Designing a nanobody against a Paenibacillus TetR-like protein

The target is a TetR-like C-terminal domain-containing protein from Paenibacillus.

Target sequence: MAFYRNFDSLEQVLEEYFEPIYADIFNKTTLQTNHEQKITDLTKFFHEHSGDFQMAIESEYIQVLYKIFKSHIARLYDKIVPFPDWTGAKRSYWIDFMSAGVFEVWVMWIKNGQKESLEEISALLRLFHK

Starting nanobody (both chains are numbered sequentially, with no antibody numbering scheme): QVQLQESGGGLVQAGGSLRLSCAASGSLASVKALGWYRQAPGKQREFVAISFYRLIGYAGSVKGRFTISRDNAKNTVYLQMNSLEPEDTAVYYCNVQIKKVRYWGQGTQVTVSA

Here is the predicted structure of the unmutated complex.
Amino acid sequence: MAFYRNFDSLEQVLEEYFEPIYADIFNKTTLQTNHEQKITDLTKFFHEHSGDFQMAIESEYIQVLYKIFKSHIARLYDKIVPFPDWTGAKRSYWIDFMSAGVFEVWVMWIKNGQKESLEEISALLRLFHK
Amino acid sequence: QVQLQESGGGLVQAGGSLRLSCAASGSLASVKALGWYRQAPGKQREFVAISFYRLIGYAGSVKGRFTISRDNAKNTVYLQMNSLEPEDTAVYYCNVQIKKVRYWGQGTQVTVSA
Repeated sequence: MAFYRNFDSLEQVLEEYFEPIYADIFNKTTLQTNHEQKITDLTKFFHEHSGDFQMAIESEYIQVLYKIFKSHIARLYDKIVPFPDWTGAKRSYWIDFMSAGVFEVWVMWIKNGQKESLEEISALLRLFHK
Repeated sequence: QVQLQESGGGLVQAGGSLRLSCAASGSLASVKALGWYRQAPGKQREFVAISFYRLIGYAGSVKGRFTISRDNAKNTVYLQMNSLEPEDTAVYYCNVQIKKVRYWGQGTQVTVSA
């Protein structure tokens, strides 16, 4: 039952911590008109906060960080759906696919110790948006 | 393996204060997740406070009244409880997480009288 779900938990602590951090970067990213720069700016964000993401990965709370991330990134993808006649479910599937995909790339990068440079990851992600 | 023993519980009047201690049998220096939970009779165990890496969080019902802390030299976790209310009556448990395993203490009773 939804009202039996405890909202006073480690998940809520993480949500309260990460929500303003995500809001800050996504407010800035929303104002950016250069889509390639959006990818670079978000890649820098994951680099700069890699300790926070490593904490979530190590403790198995990465899905909480995705939940918050998705609430922001989905709005960006909603503005750039490449198929203007896609509505309803098709649109929702594409947004979910892209949101999860980019997050997983950045998470994989952090998991492997950021072996690839920031520009290499940014270039890969830009390729996936073509 | 870590064993935890809570102490400092007892009977206190509403508005009073208590300090709970949780002594660990091993080092807490590398422990990144530790906290306090409580269970009132007939209720599920509920979150009270957590120290998680550099983050500290509290249940809404205790925020501003309770403070979690630790002393690694003494391998002890603390819960300072101020402005106690009868609704805080419960058995209080500390826990720590080591390598994805959670260890729990036996609990200490806190009873707050009106």

All structures here are computed, and every statement about binding is a prediction drawn from a modeled interface, not a measurement.

1. How does K100H, in the binder's CDR3, compare with the starting design? Result: predicted binding is weaker. The binder's K100 forms a salt bridge with E60, in a loop of the target, whereas the histidine variant yields no reliable model of the complex. Histidine is shorter than lysine and mostly uncharged at neutral pH, so it probably cannot maintain that pairing. The starting design is kept.

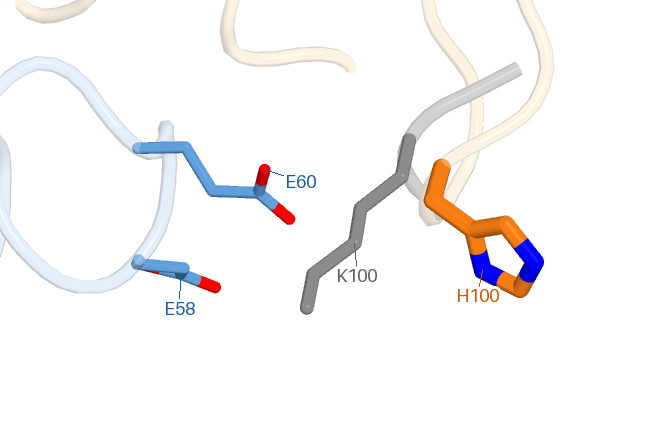
K100H laid onto the earlier design's pose near target E58 and E60, with the old side chain in gray, the new one in orange and the target's residues in blue. These views use one predicted model apiece and draw its polar contacts as dashes; the text follows the consensus of the predictions, so the two can differ.

2. What does L55E, in CDR2, do to the starting design? Result: the candidate is a poorer predicted binder. The binder's L55 rests against Y17 and M55, both on target helices. With glutamate there, the model cannot place the binder with confidence. A likely reason is that a carboxylate pays heavily for giving up water beside an aromatic ring and a methionine, neither of which can balance its charge. Leucine stays.

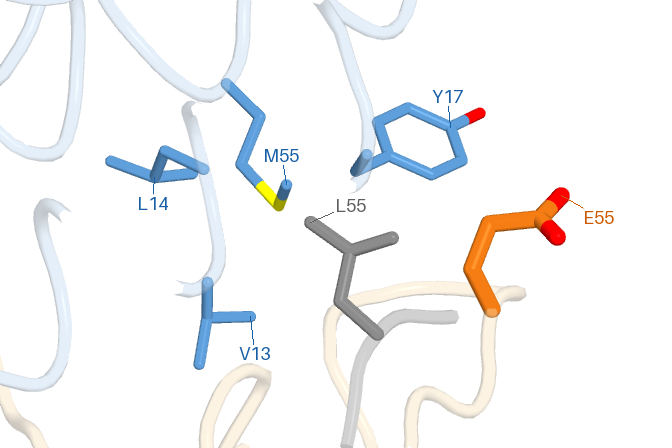
L55E with target V13, L14, Y17 and M55.

3. How does the starting design fare with K100I in CDR3? Result: this candidate scores below it. No dependable pose emerges, so the new contacts are unknown. Isoleucine is a short, branched hydrocarbon and cannot reproduce lysine's salt bridge to target E60, which plausibly accounts for the decline. The substitution is dropped.

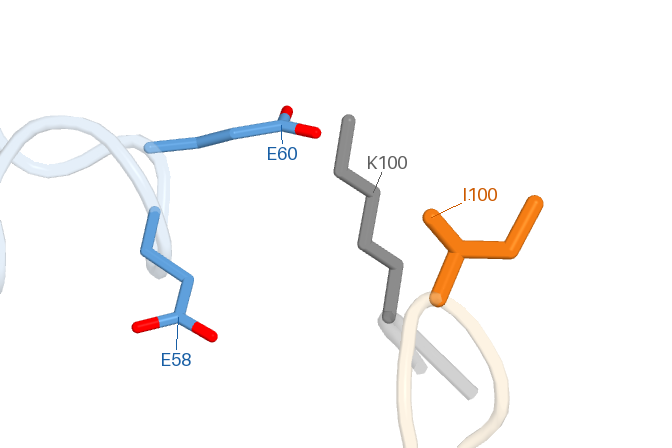
K100I laid onto the earlier design's pose, with target E58 and E60.

4. What follows from L55I in CDR2? Result: predicted binding is stronger. The binder's I55 touches target Y17 and M55, just as leucine does, and the binder settles into a somewhat different pose. The contacts alone do not explain the gain. Isoleucine keeps leucine's size and hydrophobicity but branches nearer the backbone, and that shape may fit this nonpolar patch more closely. The L55I candidate becomes the best design so far.

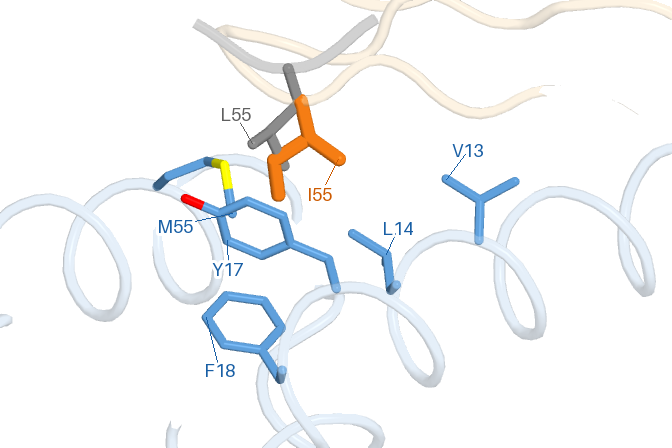
L55I with target V13, L14, Y17, F18 and M55.

5. How does I50Y+Y53R, both in CDR2, compare with the best design so far? Result: it is a far poorer predicted binder. Beforehand, the binder's I50 lies against target L10 and V13, and its Y53 against target M55 and S59. Afterward there is no trustworthy pose. Tyrosine may be too bulky for the first site, and arginine replaces a flat ring with a flexible, charged chain at the second. Either could be responsible, and neither is carried forward.

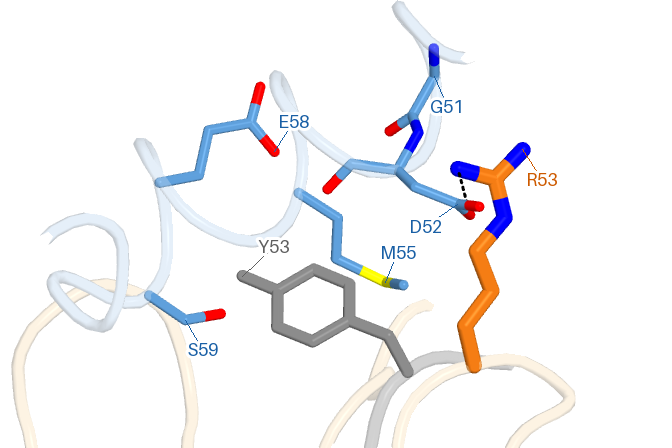
Y53R with target G51, D52, M55, E58 and S59.

6. What is the effect of K100D in CDR3? Result: the candidate scores below the best design so far. The salt bridge from the binder's K100 to target E60 gives way to an aspartate sitting close to that glutamate, so two negative charges now face each other. Elsewhere, the binder's I55 loses contact with target M55. Repulsion probably adds to the cost, but histidine and isoleucine also fall short here, which suggests that the common problem is losing lysine's long, positive side chain. K100 remains.

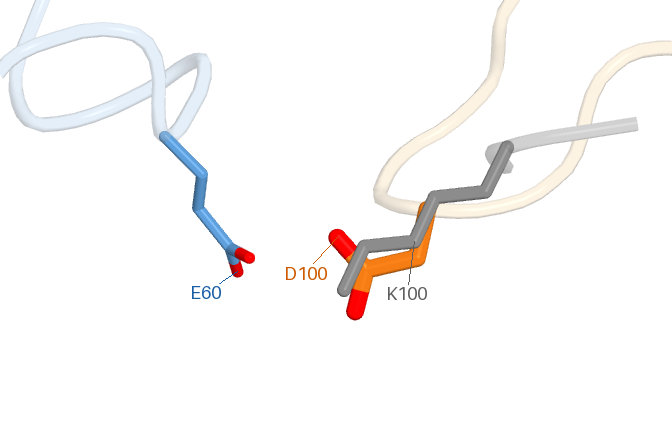
K100D with target E60.

7. What happens with Y53F in CDR2? Result: predicted binding is weaker. The binder's Y53 contacts target M55 and S59, while phenylalanine retains only M55. The pose moves, separating the binder's I55 from target M55 and breaking the salt bridge between its K100 and target E60. A new hydrogen bond from the binder's Q97 to the backbone of target S59 evidently does not compensate. Since only a hydroxyl is removed, that group appears to help seat the binder at this polar edge of the site. Tyrosine is retained.

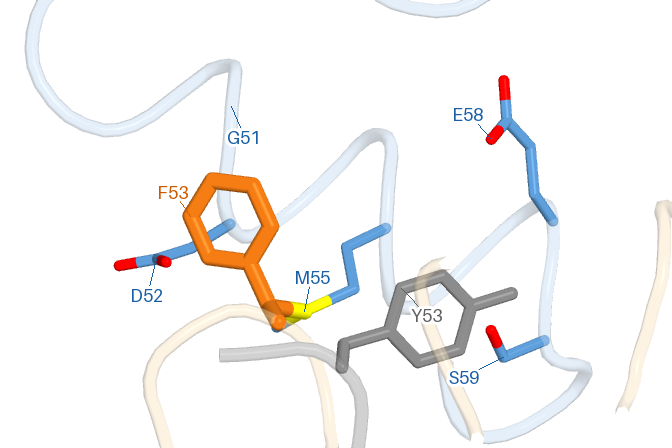
Y53F with target G51, D52, M55, E58 and S59.

8. Where does F52W+I55L, in CDR2, stand against the best design so far? Result: it scores far below. The binder's F52 reaches across target L10, L14, M55, S59 and Y61, and its I55 meets target Y17 and M55. The candidate has no convincing pose. I55L undoes the gain from candidate 4, but leucine is compatible with a docked complex in the starting design. This casts suspicion on the larger tryptophan ring in an enclosed space, although the pair does not isolate its effect. Both substitutions are discarded.

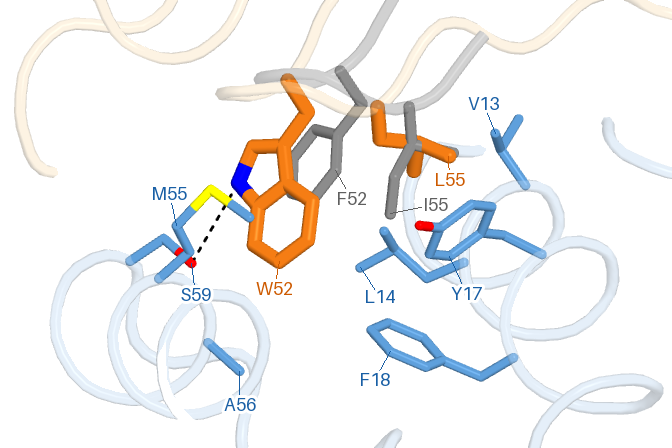
F52W+I55L with target V13, L14, Y17, F18, M55, A56 and S59.

9. What does Q97E, in CDR3, do? Result: the candidate is a better predicted binder. The binder's Q97 only grazes target F7, and E97 only grazes target Y61, so the contacts offer little explanation. Glutamate has nearly the shape of glutamine, and its carboxylate is a good acceptor for a tyrosine hydroxyl, but no steady bond of that kind appears in this model. Q97E joins L55I in the best design so far.

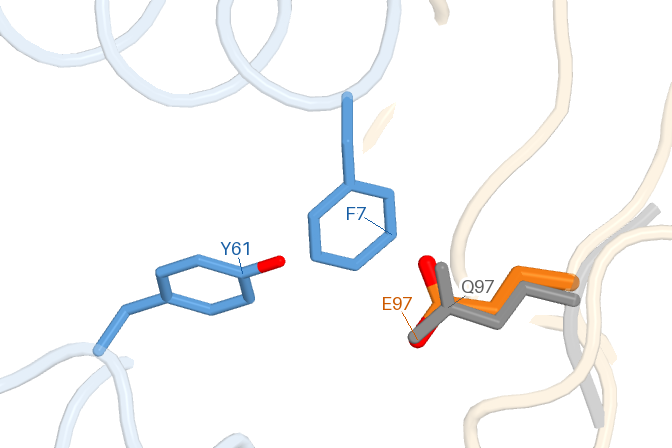
Q97E with target F7 and Y61.

10. How does I55L+G57F, in CDR2, fare? Result: predicted binding is essentially unchanged. The binder's G57 scarcely reaches target V13, whereas F57 spreads over target V13, L14 and Y17. The binder's I55, which now also touches target F18, keeps only Y17 and M55 as leucine. In the altered pose, the binder's E97 lies against target Y61 and hydrogen-bonds to it, and its K100 bonds to the backbone of target E60. However, its I50 leaves target S9, and its Y53 loses a hydrogen bond to target E58. Gains and losses seem to cancel, and the best design so far stays as it is.

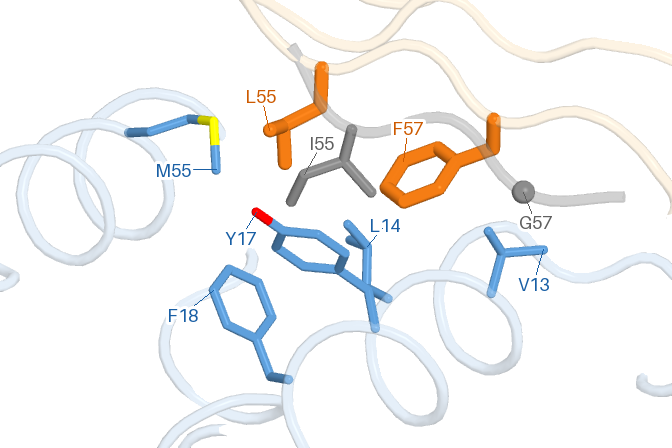
I55L+G57F with target V13, L14, Y17, F18 and M55.

11. What comes of Y53M+I55V in CDR2? Result: predicted binding is much weaker. The binder's Y53 rests on target M55 and hydrogen-bonds to target E58, while its I55 covers target Y17, F18 and M55. The candidate cannot be docked with confidence. Methionine has neither the ring nor the hydroxyl of tyrosine, and valine is a carbon smaller than isoleucine, so both sites may be left poorly filled. Their shares of the loss cannot be separated, and neither is kept.

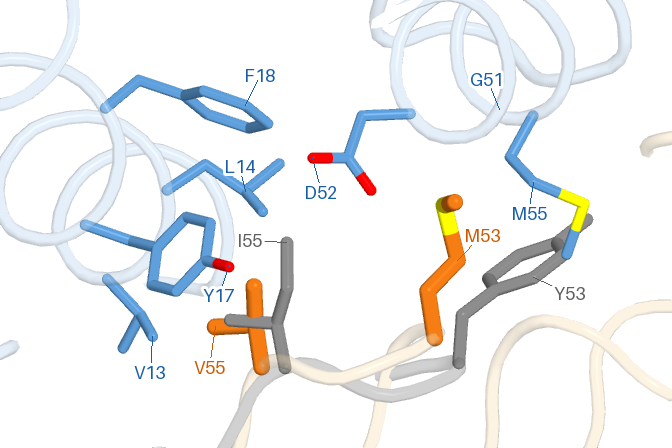
Y53M+I55V with target V13, L14, Y17, F18, G51, D52 and M55.

12. How does I56F, in CDR2, compare? Result: it scores below the best design so far. Both isoleucine and phenylalanine at this binder position merely brush target V13, so the larger ring adds no useful contact. Meanwhile the binder's I50 loses target S9, and its Y53 loses the hydrogen bond to target E58. The effect may be indirect, with the ring disturbing how CDR2 presents those residues. Isoleucine stays.

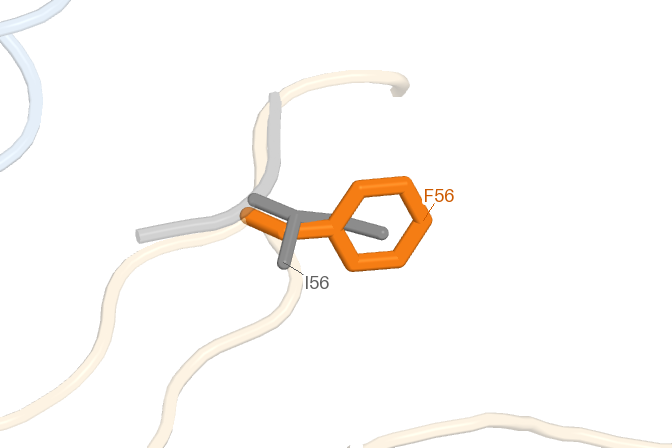
I56F, with no target residue close enough to be drawn.

13. What is the outcome of A33V+R102N, in CDR1 and CDR3 respectively? Result: predicted binding is stronger. Neither original binder residue has a consistent contact with the target. Now V33 lightly touches target L10, and N102 lightly touches target R5. The binder's E97 also gains a hydrogen bond and close packing with target Y61. Valine offers more nonpolar surface to the leucine, and removing an arginine may ease the approach to the positive R5, but neither substitution can be credited alone. Both enter the best design so far.

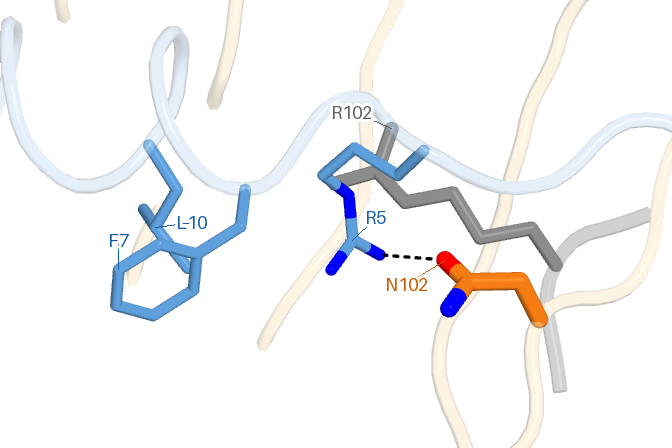
R102N with target R5, F7 and L10.

14. What does R54I+V96W, in CDR2 and CDR3, produce? Result: the candidate is a much poorer predicted binder. The binder's R54 forms a salt bridge with target D52, which I54 exchanges for contact with target Y17. Binder position 96 has no stable target contact as either valine or tryptophan. As the pose changes, the binder's V33 presses on target L10, and its Y53 hydrogen-bonds to the side chain and backbone of target D52. Yet its I50 loses target S9, its Y53 loses target S59, and its I55 loses target F18. The missing salt bridge is a plausible cause, though tryptophan could also distort the binder. The pair is set aside.

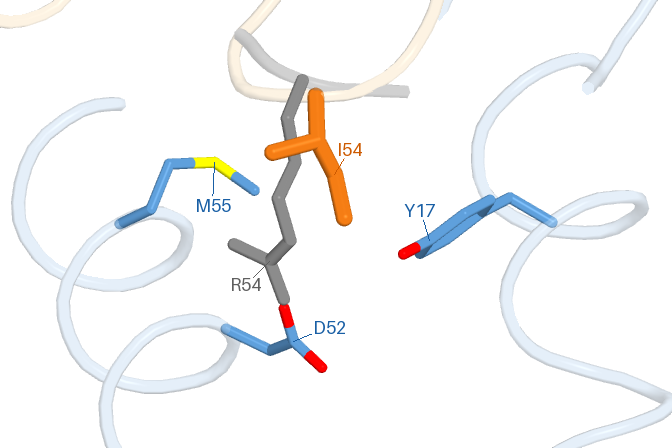
R54I with target Y17, D52 and M55.

15. How does Y53N+I55L, in CDR2, fare against the best design so far? Result: it scores far below. The binder's Y53 lies along target M55, E58 and S59 and hydrogen-bonds to E58, while N53 reaches only M55. Leucine at binder position 55 keeps target Y17 and M55 but gives up F18. Asparagine can form hydrogen bonds, but it is probably too short to stand in for tyrosine. The return to leucine may contribute too, given candidate 4. Y53 and I55 both remain.

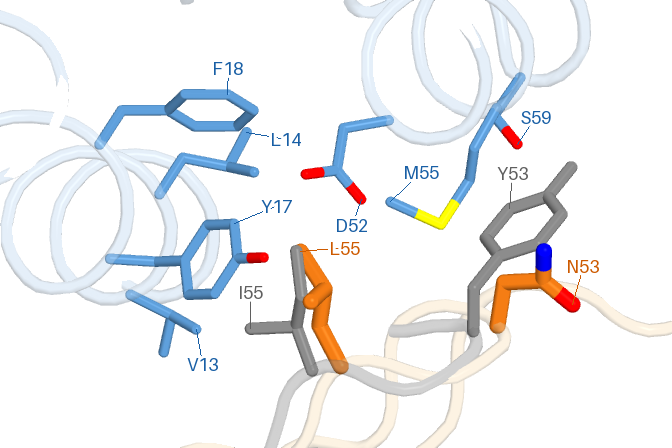
Y53N+I55L with target V13, L14, Y17, F18, D52, M55 and S59.

16. What is the effect of K32Y+I50L, in CDR1 and CDR2? Result: this is a better predicted binder. Binder position 32 makes no consistent target contact before or after, and L50 meets the same target residues as I50, namely S9, L10 and V13. The visible change is in the pose, which brings the binder's V31 against target M55, E58 and S59, while its F52 loses target Y61 and its Y53 loses target S59. Drawing CDR1 into the interface may explain the gain, though which substitution does so is unresolved. The candidate becomes the best design so far.

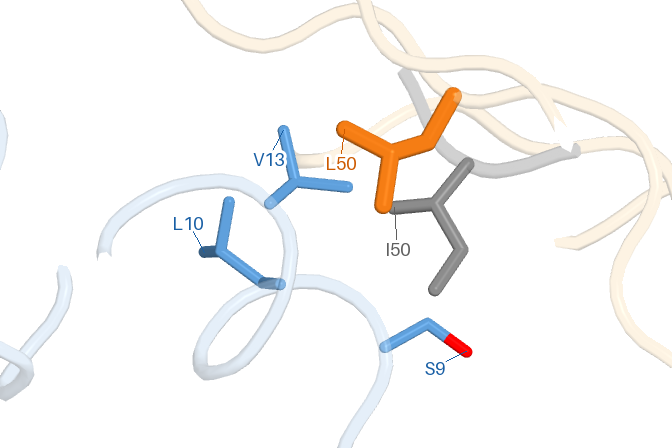
I50L with target S9, L10 and V13.

17. What does K100I, in CDR3, do in this updated design? Result: predicted binding is far weaker. The binder's K100 now lies against target E60 and Y61, whereas isoleucine makes only glancing contact with target Y4, R5 and E60. Lysine therefore matters even in a pose without a steady salt bridge. Its reach, together with a positive charge near the glutamate, would explain why histidine, aspartate and isoleucine all score below it. Lysine is kept.

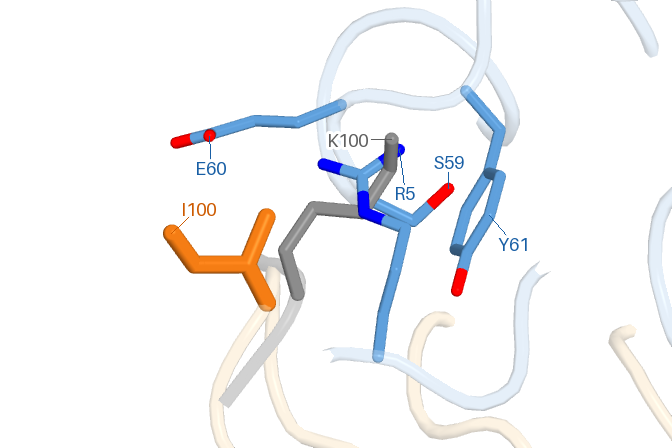
K100I with target R5, S59, E60 and Y61.

18. What follows from G57A in CDR2? Result: the candidate scores below the best design so far. Alanine makes firmer contact with target V13 than glycine does, and in the shifted pose the binder's Y53 hydrogen-bonds to the side chain and backbone of target D52. However, its V31 loses target S59, and its framework residue F47 loses target S9 and V13. The methyl group seems to gain a local contact at the expense of others. Size alone is not the explanation, since candidate 10 holds level with phenylalanine here, albeit alongside I55L in an earlier design. Glycine stays.

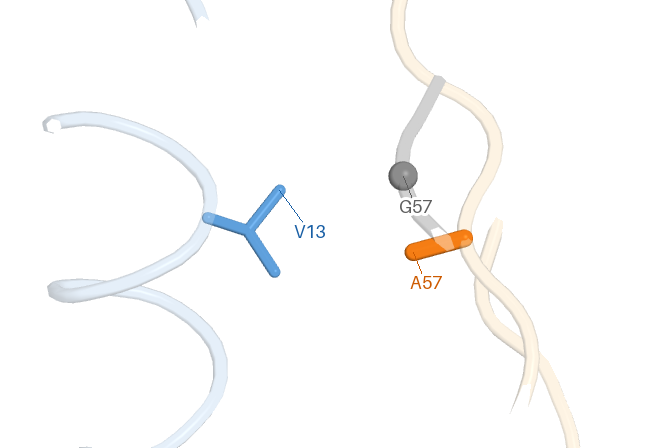
G57A with target V13.

The best design overall is candidate 16, which carries K32Y+A33V+I50L+L55I+Q97E+R102N. Its predicted binding is far stronger than that of the starting design, and its interface is modeled with confidence.

Final sequence: QVQLQESGGGLVQAGGSLRLSCAASGSLASVYVLGWYRQAPGKQREFVALSFYRIIGYAGSVKGRFTISRDNAKNTVYLQMNSLEPEDTAVYYCNVEIKKVNYWGQGTQVTVSA

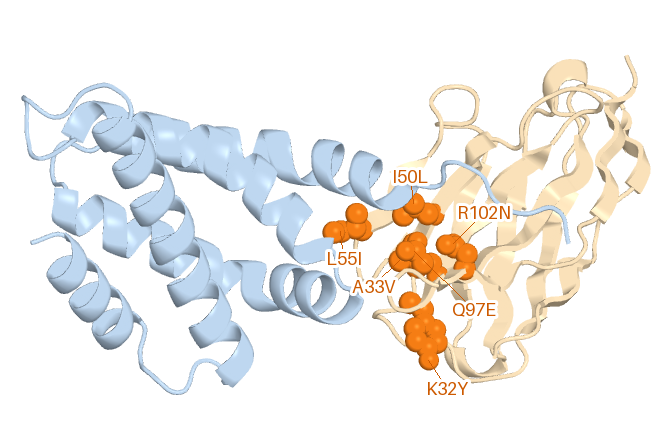
The whole final complex, with the target in pale blue, the binder in pale orange and the side chains that differ from the start as orange spheres.

For this target, the predictions favor a closely fitted hydrophobic center, supplied largely by CDR2. The binder's F52 spans target L10, L14, M55 and S59, its L50 and F47 cover target S9 and V13, and its I55 meets target Y17. Isoleucine is preferred to leucine at binder position 55. From CDR1, the small nonpolar V31 and V33 extend the contact to target M55, E58 and S59 and to target L10, respectively.

Around that center, the predictions favor long polar or charged side chains. The binder's Y53, with both ring and hydroxyl, lies against target G51, D52 and M55, and its R54 pairs with target D52. In CDR3, E97 hydrogen-bonds to target Y61, K99 and K100 lie against target E60, and K100 also touches Y61.

The predictions disfavor an acid at binder position 55, every tested replacement for K100, phenylalanine at 53 or 56, and alanine at 57. Large aromatics at 50, 52 or 96 in place of the original residues, and the loss of R54, also look risky, though that evidence comes only from paired substitutions. An added contact is worth judging by what it does to the rest of the modeled interface.